# A nanobody against a bacterial copper chaperone

The starting design was a 125-residue nanobody, modelled against the side of a copper chaperone from an Erysipelotrichia bacterium.

Target sequence: MYTYKVNVEDMKSKHDAEIIREAFEAESETAVVTYKLAKKEVLIDSDFSVEEIYQIIEDAGYTPGDLELV

Starting nanobody: QVQLVESGGGSVQAGGSLRLSCAASGQISYILSMGWFRQAPGKEREGVAALNNLLGSTYYADSVKGRFTVSLDNAKNTVYLQMNSLKPEDTALYYCAAEALVRSGNSRYSVETYWGQGTQVTVSA

Computed backbone of the complex, before any changes:
């Protein structure tokens, strides 16, 4: 299990952030998702792969950007 | 289609410097890592230097530490290798490689590895 930090520039409001968090929670009961709206960052603590993280964000209607393992 | 295009190879005398460049083109969602490998005639290919964007770390082979510097321009998807204090044993074909997140033909993301064609570096005594 790893914590990923992903930039999502089009996450502009708390509403956007909650949509993204709910998308991850729909795919995993154990994922822990937090966000920093001012920095346009989502932190995902999970067993998801990089591919899955990108796909979940895109399917939620947002554009995933830079990604870092923290 | 992702392509890696290397440049900067050539001939130099021992003690000289060269700078290699490798630009990744095509539809790339994210570069996970980029780096350089080399192969001299009759020897196995070896890793030289790499940047891991995911971990934020660099790798250098012991034989090049202190002489070579790898860097990445994420805006241009271009990795560089600055080679200083070159020695005849650095003579090799240098390959760029990248691990990249791409969209495959059915719109699914995948991590794929790409290689350049290689650029020759020759260091004369």
């Amino acid at each position: 299990m790893y914590t990923y930090k992903v930039n999502v520039e089009d996450m502009k409001s708390k509403h956007d952030a909650e949509i993204i968090r709910e998308a991850f929670e729909a795919e995993s009961e154990t994922a822990v998702v937090t966000y920093k709206l001012a920095k346009k960052e989502v932190l995902i603590d999970s067993d998801f792969s990089v591919e899955e993280i990108y796909q979940i964000i895109e399917d939620a209607g947002y554009t995933p950007g830079d990604l870092e393992l923290v | 289609q992702v392509q890696l295009v290397e440049s900067g190879g050539g001939s130099v005398q021992a003690g000289g410097s060269l700078r290699l460049s490798c630009a990744a083109s095509g539809q790339i969602s994210y570069i996970l890592s980029m780096g350089w490998f080399r192969q001299a005639p009759g020897k196995e290919r070896e890793g030289v230097a790499a940047l891991n964007n995911l971990l934020g770390s660099t790798y250098y082979a012991d034989s090049v530490k202190g002489r070579f510097t790898v860097s990445l321009d994420n805006a241009k998807n271009t990795v560089y290798l600055q080679m200083n204090s070159l020695k005849p044993e650095d003579t090799a074909l240098y390959y760029c490689a990248a691990e990249a997140l791409v969209r495959s033909g059915n719109s699914r993301y995948s991590v794929e590895t790409y290689w350049g064609q290689g650029t020759q570096v020759t260091v004369s005594a």

Residues are numbered sequentially along each chain, without an antibody numbering scheme. All structures and binding changes here were computed predictions, and none was measured.

The binder's CDR3 lay along a target helix bearing V50, E51, Y54, Q55 and E58. CDR2 met the neighbouring strands at target Y4 and L67 to L69, while CDR1 touched both regions. Each candidate was built on the best design so far, called the current lead.

## CDR3 and the helix

The first candidate was Y109->N/S110->N. Binder Y109 had rested on target E51, Y54, Q55 and E58, hydrogen bonding to the last two, while S110 only grazed E51. With these edits, predicted binding fell sharply. No reliable complex emerged, perhaps because asparagine could not cover the helix as the ring had.

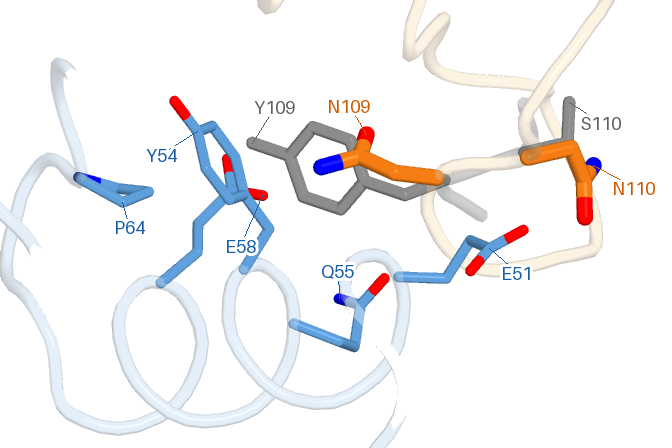
Y109->N/S110->N overlaid on the earlier pose near E51, Y54, Q55 and E58, with old side chains gray, new ones orange and target residues blue. Dashes in these pictures mark polar contacts in a single prediction; the text goes by what most predictions agree on, which may be fewer bonds.

L101->D/R103->M/Y109->T changed that tyrosine, a leucine lying against target V50, E51 and Y54, and an arginine paired with target E58. This variant was expected to bind far less tightly than the current lead. Its placement was again uncertain. Lost packing, a lost salt bridge and an acid near target E51 could each have contributed.

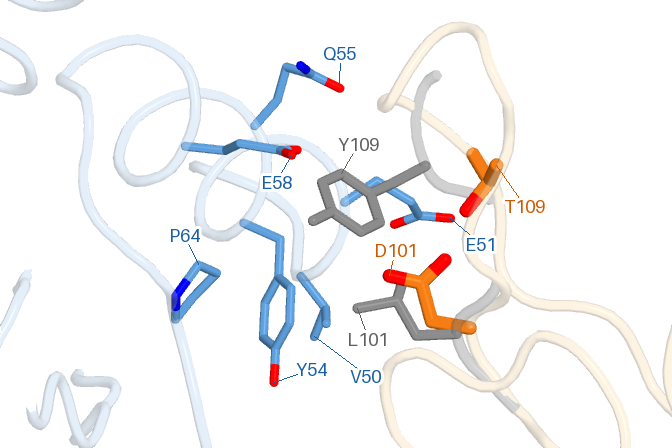
L101->D and Y109->T overlaid on the earlier pose near target V50, E51, Y54 and E58.

## CDR1 and the arginine of CDR3

Y30->F removed the hydroxyl from a binder ring that touched target D66 and L67 and hydrogen bonded to the L67 backbone. The edit seemed highly favorable to predicted binding and joined the current lead. F30 settled against target V50 and L67, binder L32 reached V50, and binder L54 lost a backbone bond to target L69. A wholly nonpolar ring probably suited this greasy patch better.

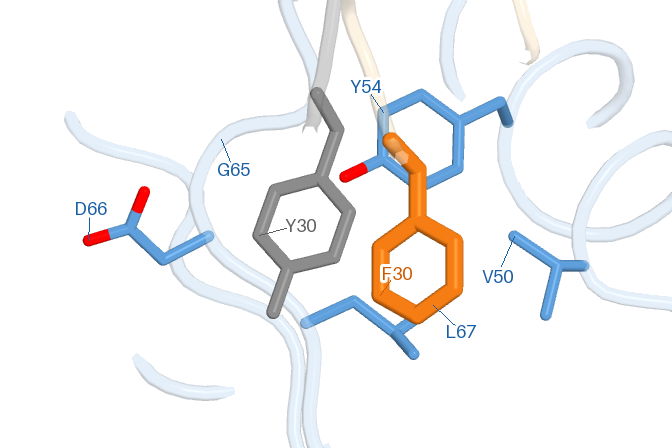
Y30->F beside target V50, Y54, D66 and L67.

L32->M/R103->Y altered the leucine on target V50 and the arginine salt-bridged to target E58. Carrying both, the nanobody was predicted to be a much weaker binder. It docked differently, with M32 on target Y54 and Y103 finding no lasting partner. Losing the charge pair may have mattered, but the edits were not separated.

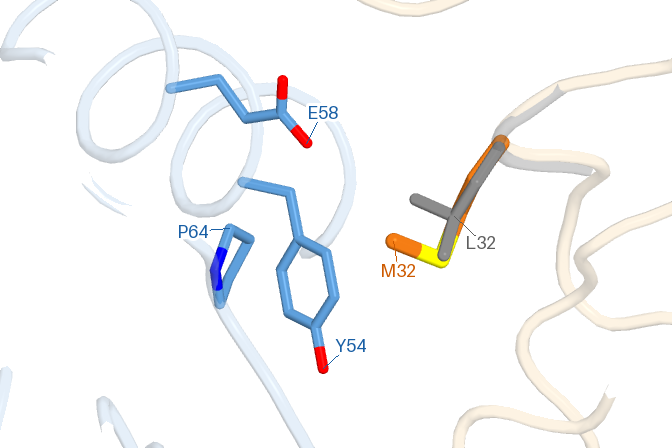
L32->M, with the old binder overlaid on the new pose, near target Y54, E58 and P64.

## Positions 107 and 109 at the helix

Y109->S removed a binder ring that now covered target Y54, Q55, E58 and P64. Due to this edit, the modelled interaction was undermined. Serine still hydrogen bonded to Q55 and E58 but lost the packing, suggesting that polar bonds could not replace a broad contact surface.

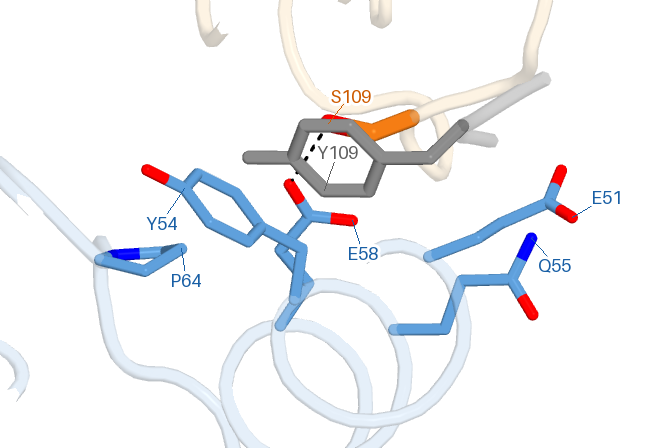
Y109->S beside target Y54, Q55, E58 and P64.

L55->V/S107->V changed a leucine touching target Y2 and a serine bonded to target Q55 and E58. Relative to the current lead, the pair seemed to leave predicted complex formation unaffected, and it was not kept. V55 met target L69, V107 merely brushed Q55, and binder L54 regained its backbone bond to L69. The serine's bonds were apparently dispensable, or their loss was offset.

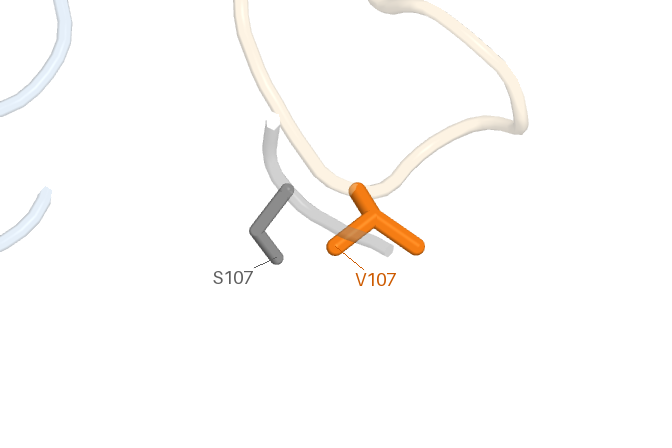
S107->V, with the old binder overlaid on the new pose and no target residue near enough to draw.

S107->E replaced the same serine, next to target Q55 and E58, with an acid. Predicted binding went down. E107 held no persistent contact. Since the valine candidate had shed the same bonds without net cost, repulsion from the acidic helix was a plausible cause.

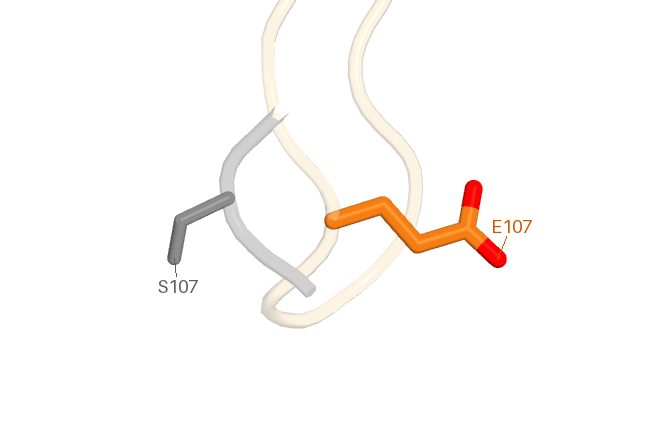
S107->E, with the old binder overlaid on the new pose and no target residue close enough to show.

## The nonpolar patch and the strands

L32->I/L101->I/S110->Q changed binder residues that respectively lay on target V50, lay on E51 and Y54, and skimmed E51. The variant was expected to bind more tightly and became the current lead. I101 packed against target V50 and Y54, while I32 and Q110 made only glancing contact. Binder F30 moved from target V50 to D66, and L54 gained target L67 and E68. Isoleucine may have fitted the patch better, though no edit could claim the gain alone.

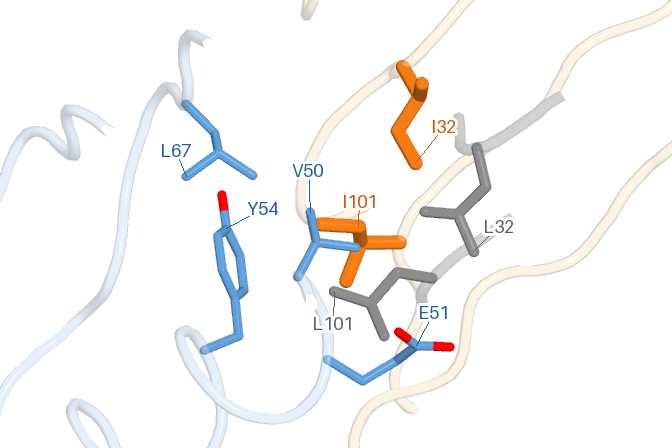
L32->I and L101->I beside target V50, E51, Y54 and L67.

N53->H/L54->D altered CDR2. N53 had scarcely reached target L67, whereas L54 nestled among target Y4, L67, E68 and L69, with a backbone bond to L69. These edits seemed very unfavorable to predicted binding. No dependable pose was found. Aspartate would probably be costly to bury among nonpolar groups beside an acid, although histidine may have shared the blame.

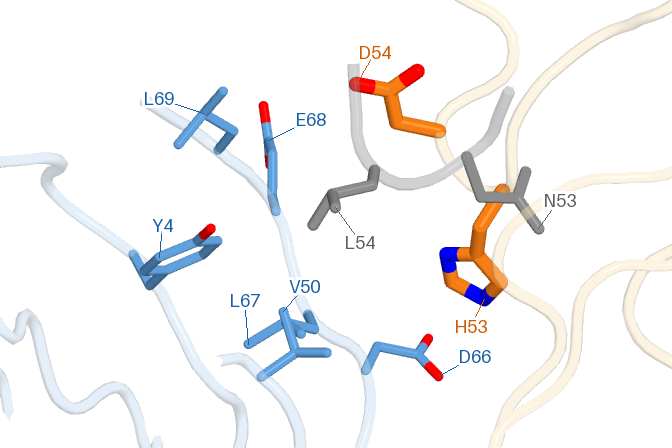
N53->H/L54->D overlaid on the earlier pose near target Y4, L67, E68 and L69.

## Side-chain shape along the helix

L55->I/Y109->L changed the leucine on target L69 and the tyrosine on target Y54, Q55 and E58. Carrying them, the design was predicted to be a far weaker binder. Both new residues kept those neighbours, but the hydrogen bond to E58 vanished and binder L54 slipped off target Y4, E68 and L69. Either edit may have disturbed the overall fit.

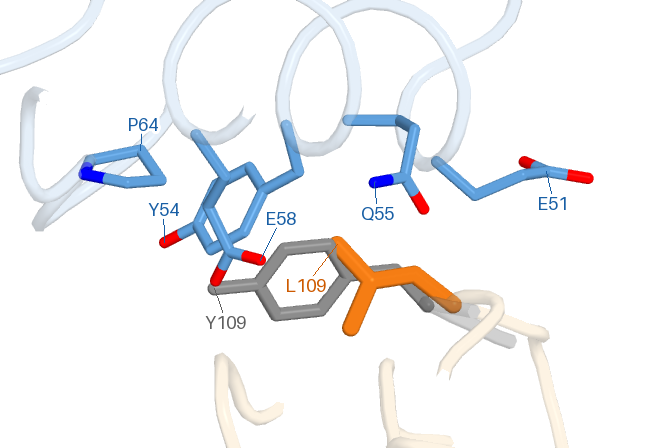
Y109->L beside target Y54, Q55 and E58.

S107->G/Y109->F trimmed a serine that no longer held a stable contact and took the hydroxyl off the ring bonded to target E58. Due to these edits, the modelled interaction was reinforced, and both entered the current lead. F109 lost that bond but added target P64 to its packing, while G107 only grazed E58. The ring may have seated better, or glycine may have relaxed the loop.

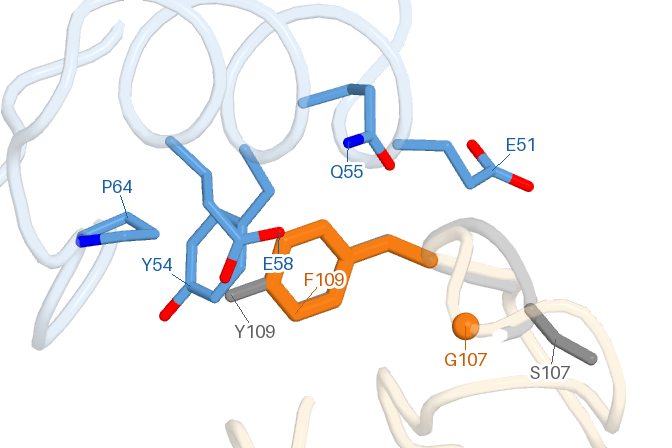
S107->G/Y109->F beside target Y54, Q55, E58 and P64.

I101->L/F109->Y restored two original residues, replacing the isoleucine on target V50 and Y54 and the ring spanning target Y54, Q55, E58 and P64. Relative to the current lead, this seemed to disfavor predicted complex formation. Y109 regained the E58 hydrogen bond, but contacts with V50 and P64 disappeared and both residues touched target E51. Nonpolar packing may have been worth more than the recovered bond.

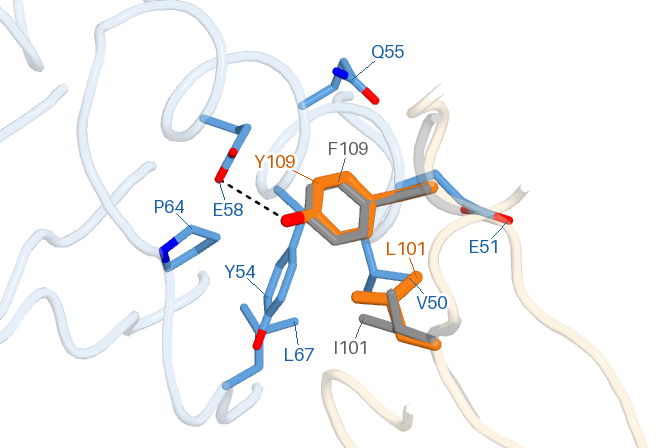
I101->L/F109->Y beside target V50, E51, Y54, E58 and P64.

F109->G deleted the binder ring lying over target Y54, Q55, E58 and P64. With this edit, predicted binding dropped steeply. The complex could not be modelled with confidence. As a lone edit, it marked this position as a likely anchor, though glycine could also have loosened the loop.

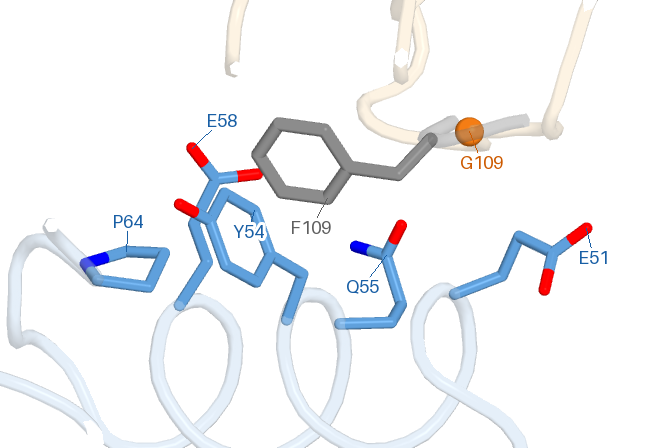
F109->G overlaid on the earlier pose near target Y54, Q55, E58 and P64.

## Where CDR1 and CDR3 meet the target

F30->R put a positive charge in place of the binder ring on target D66 and L67. The variant was expected to bind much less tightly. R30 formed a salt bridge with D66 but left L67, and binder S29 and F109 lost target Y54 and P64, respectively. The charge pair apparently could not repay the lost packing.

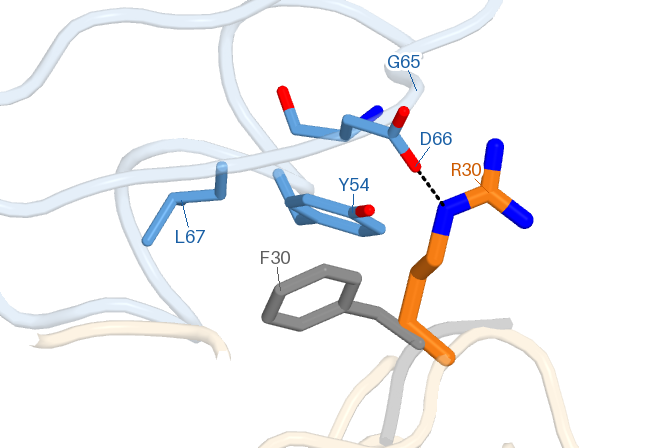
F30->R beside target Y54, D66 and L67.

S29->L/F30->L/F109->L placed leucines at a serine touching target Y54, the ring on D66 and L67, and the ring across the helix. The combination seemed strongly unfavorable to predicted binding. All three leucines gathered on target Y54, L109 no longer reached E58 or P64, and binder L54 lost much of its strand contact. Leucine perhaps lacked the reach and flat face of the rings.

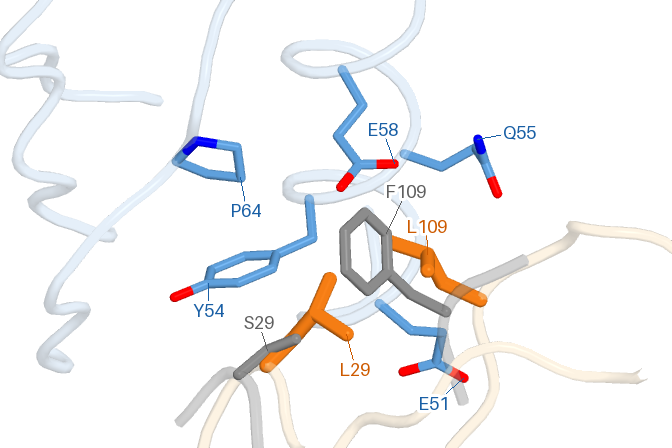
S29->L and F109->L beside target Y54, Q55, E58 and P64.

F30->N/I101->D/F109->R made polar the binder residues covering target D66 and L67, V50 and Y54, and the stretch from Y54 to P64. Carrying these edits, the design was predicted to be a far weaker binder. No credible pose remained, probably because so much nonpolar surface was removed at once.

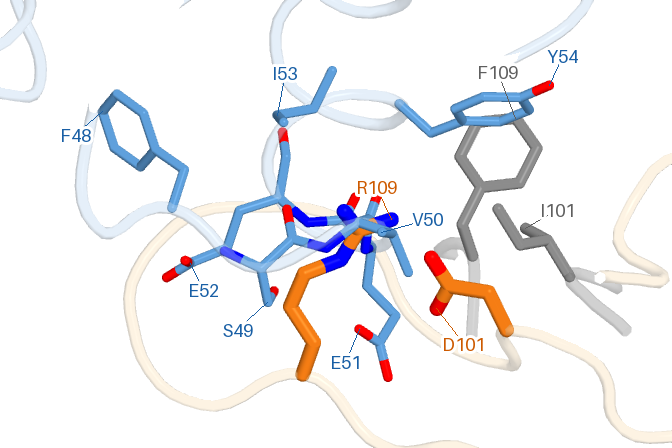
I101->D and F109->R overlaid on the earlier pose near target V50, E51 and Y54.

I101->L by itself moved the branch point of the binder side chain on target V50 and Y54. Due to this edit, the modelled interaction was undermined. L101 kept both partners and added target E51, while binder F109 lost target P64. Isoleucine's shape may have helped seat the loop, and this edit could explain some or all of the earlier I101->L/F109->Y decline.

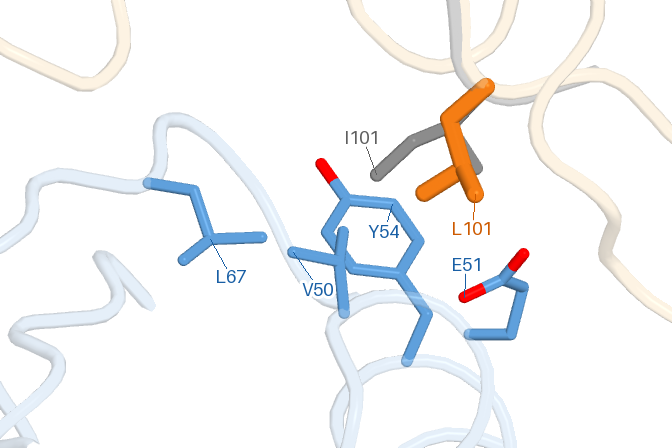
I101->L beside target V50, E51, Y54 and L67.

## What the target wants

The best design carried Y30->F/L32->I/L101->I/S107->G/Y109->F/S110->Q. Its interface was modelled with confidence, and its predicted binding was far better than at the start.

Final nanobody: QVQLVESGGGSVQAGGSLRLSCAASGQISFIISMGWFRQAPGKEREGVAALNNLLGSTYYADSVKGRFTVSLDNAKNTVYLQMNSLKPEDTALYYCAAEAIVRSGNGRFQVETYWGQGTQVTVSA

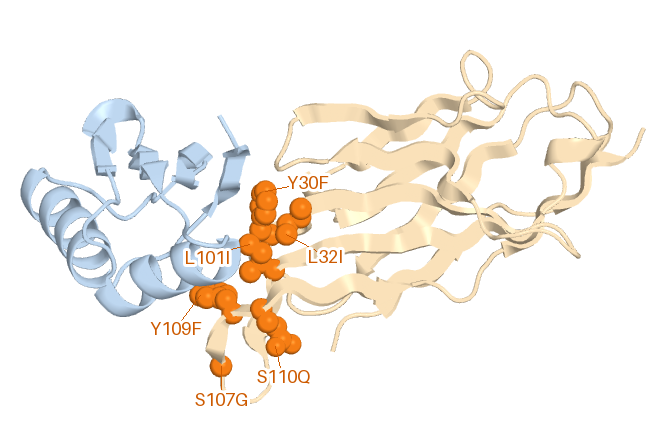
The whole final complex, with the target pale blue, the binder pale orange and side chains that differ from the start as orange spheres.

The predictions favored nonpolar side chains of particular shapes. Binder position 30 did best with phenylalanine against target L67, and position 101 preferred isoleucine to leucine on target V50 and Y54. Position 109 wanted an aromatic ring across target Y54, Q55 and E58. Phenylalanine there also reached P64, though its advantage over tyrosine was never isolated.

The predictions also supported keeping binder L54 on the target strands and R103 paired with target E58, although both were changed only alongside other residues. Binder S29 on target Y54, L55 on L69, R108 on Q55 and V111 on E51 completed the interface, and position 107 accommodated small, uncharged residues.

The changes to avoid, by these predictions, were shrinking the ring at binder position 109, trading the ring at 30 for a salt bridge, and adding acids to this already acidic interface at 107 and probably at 54 and 101.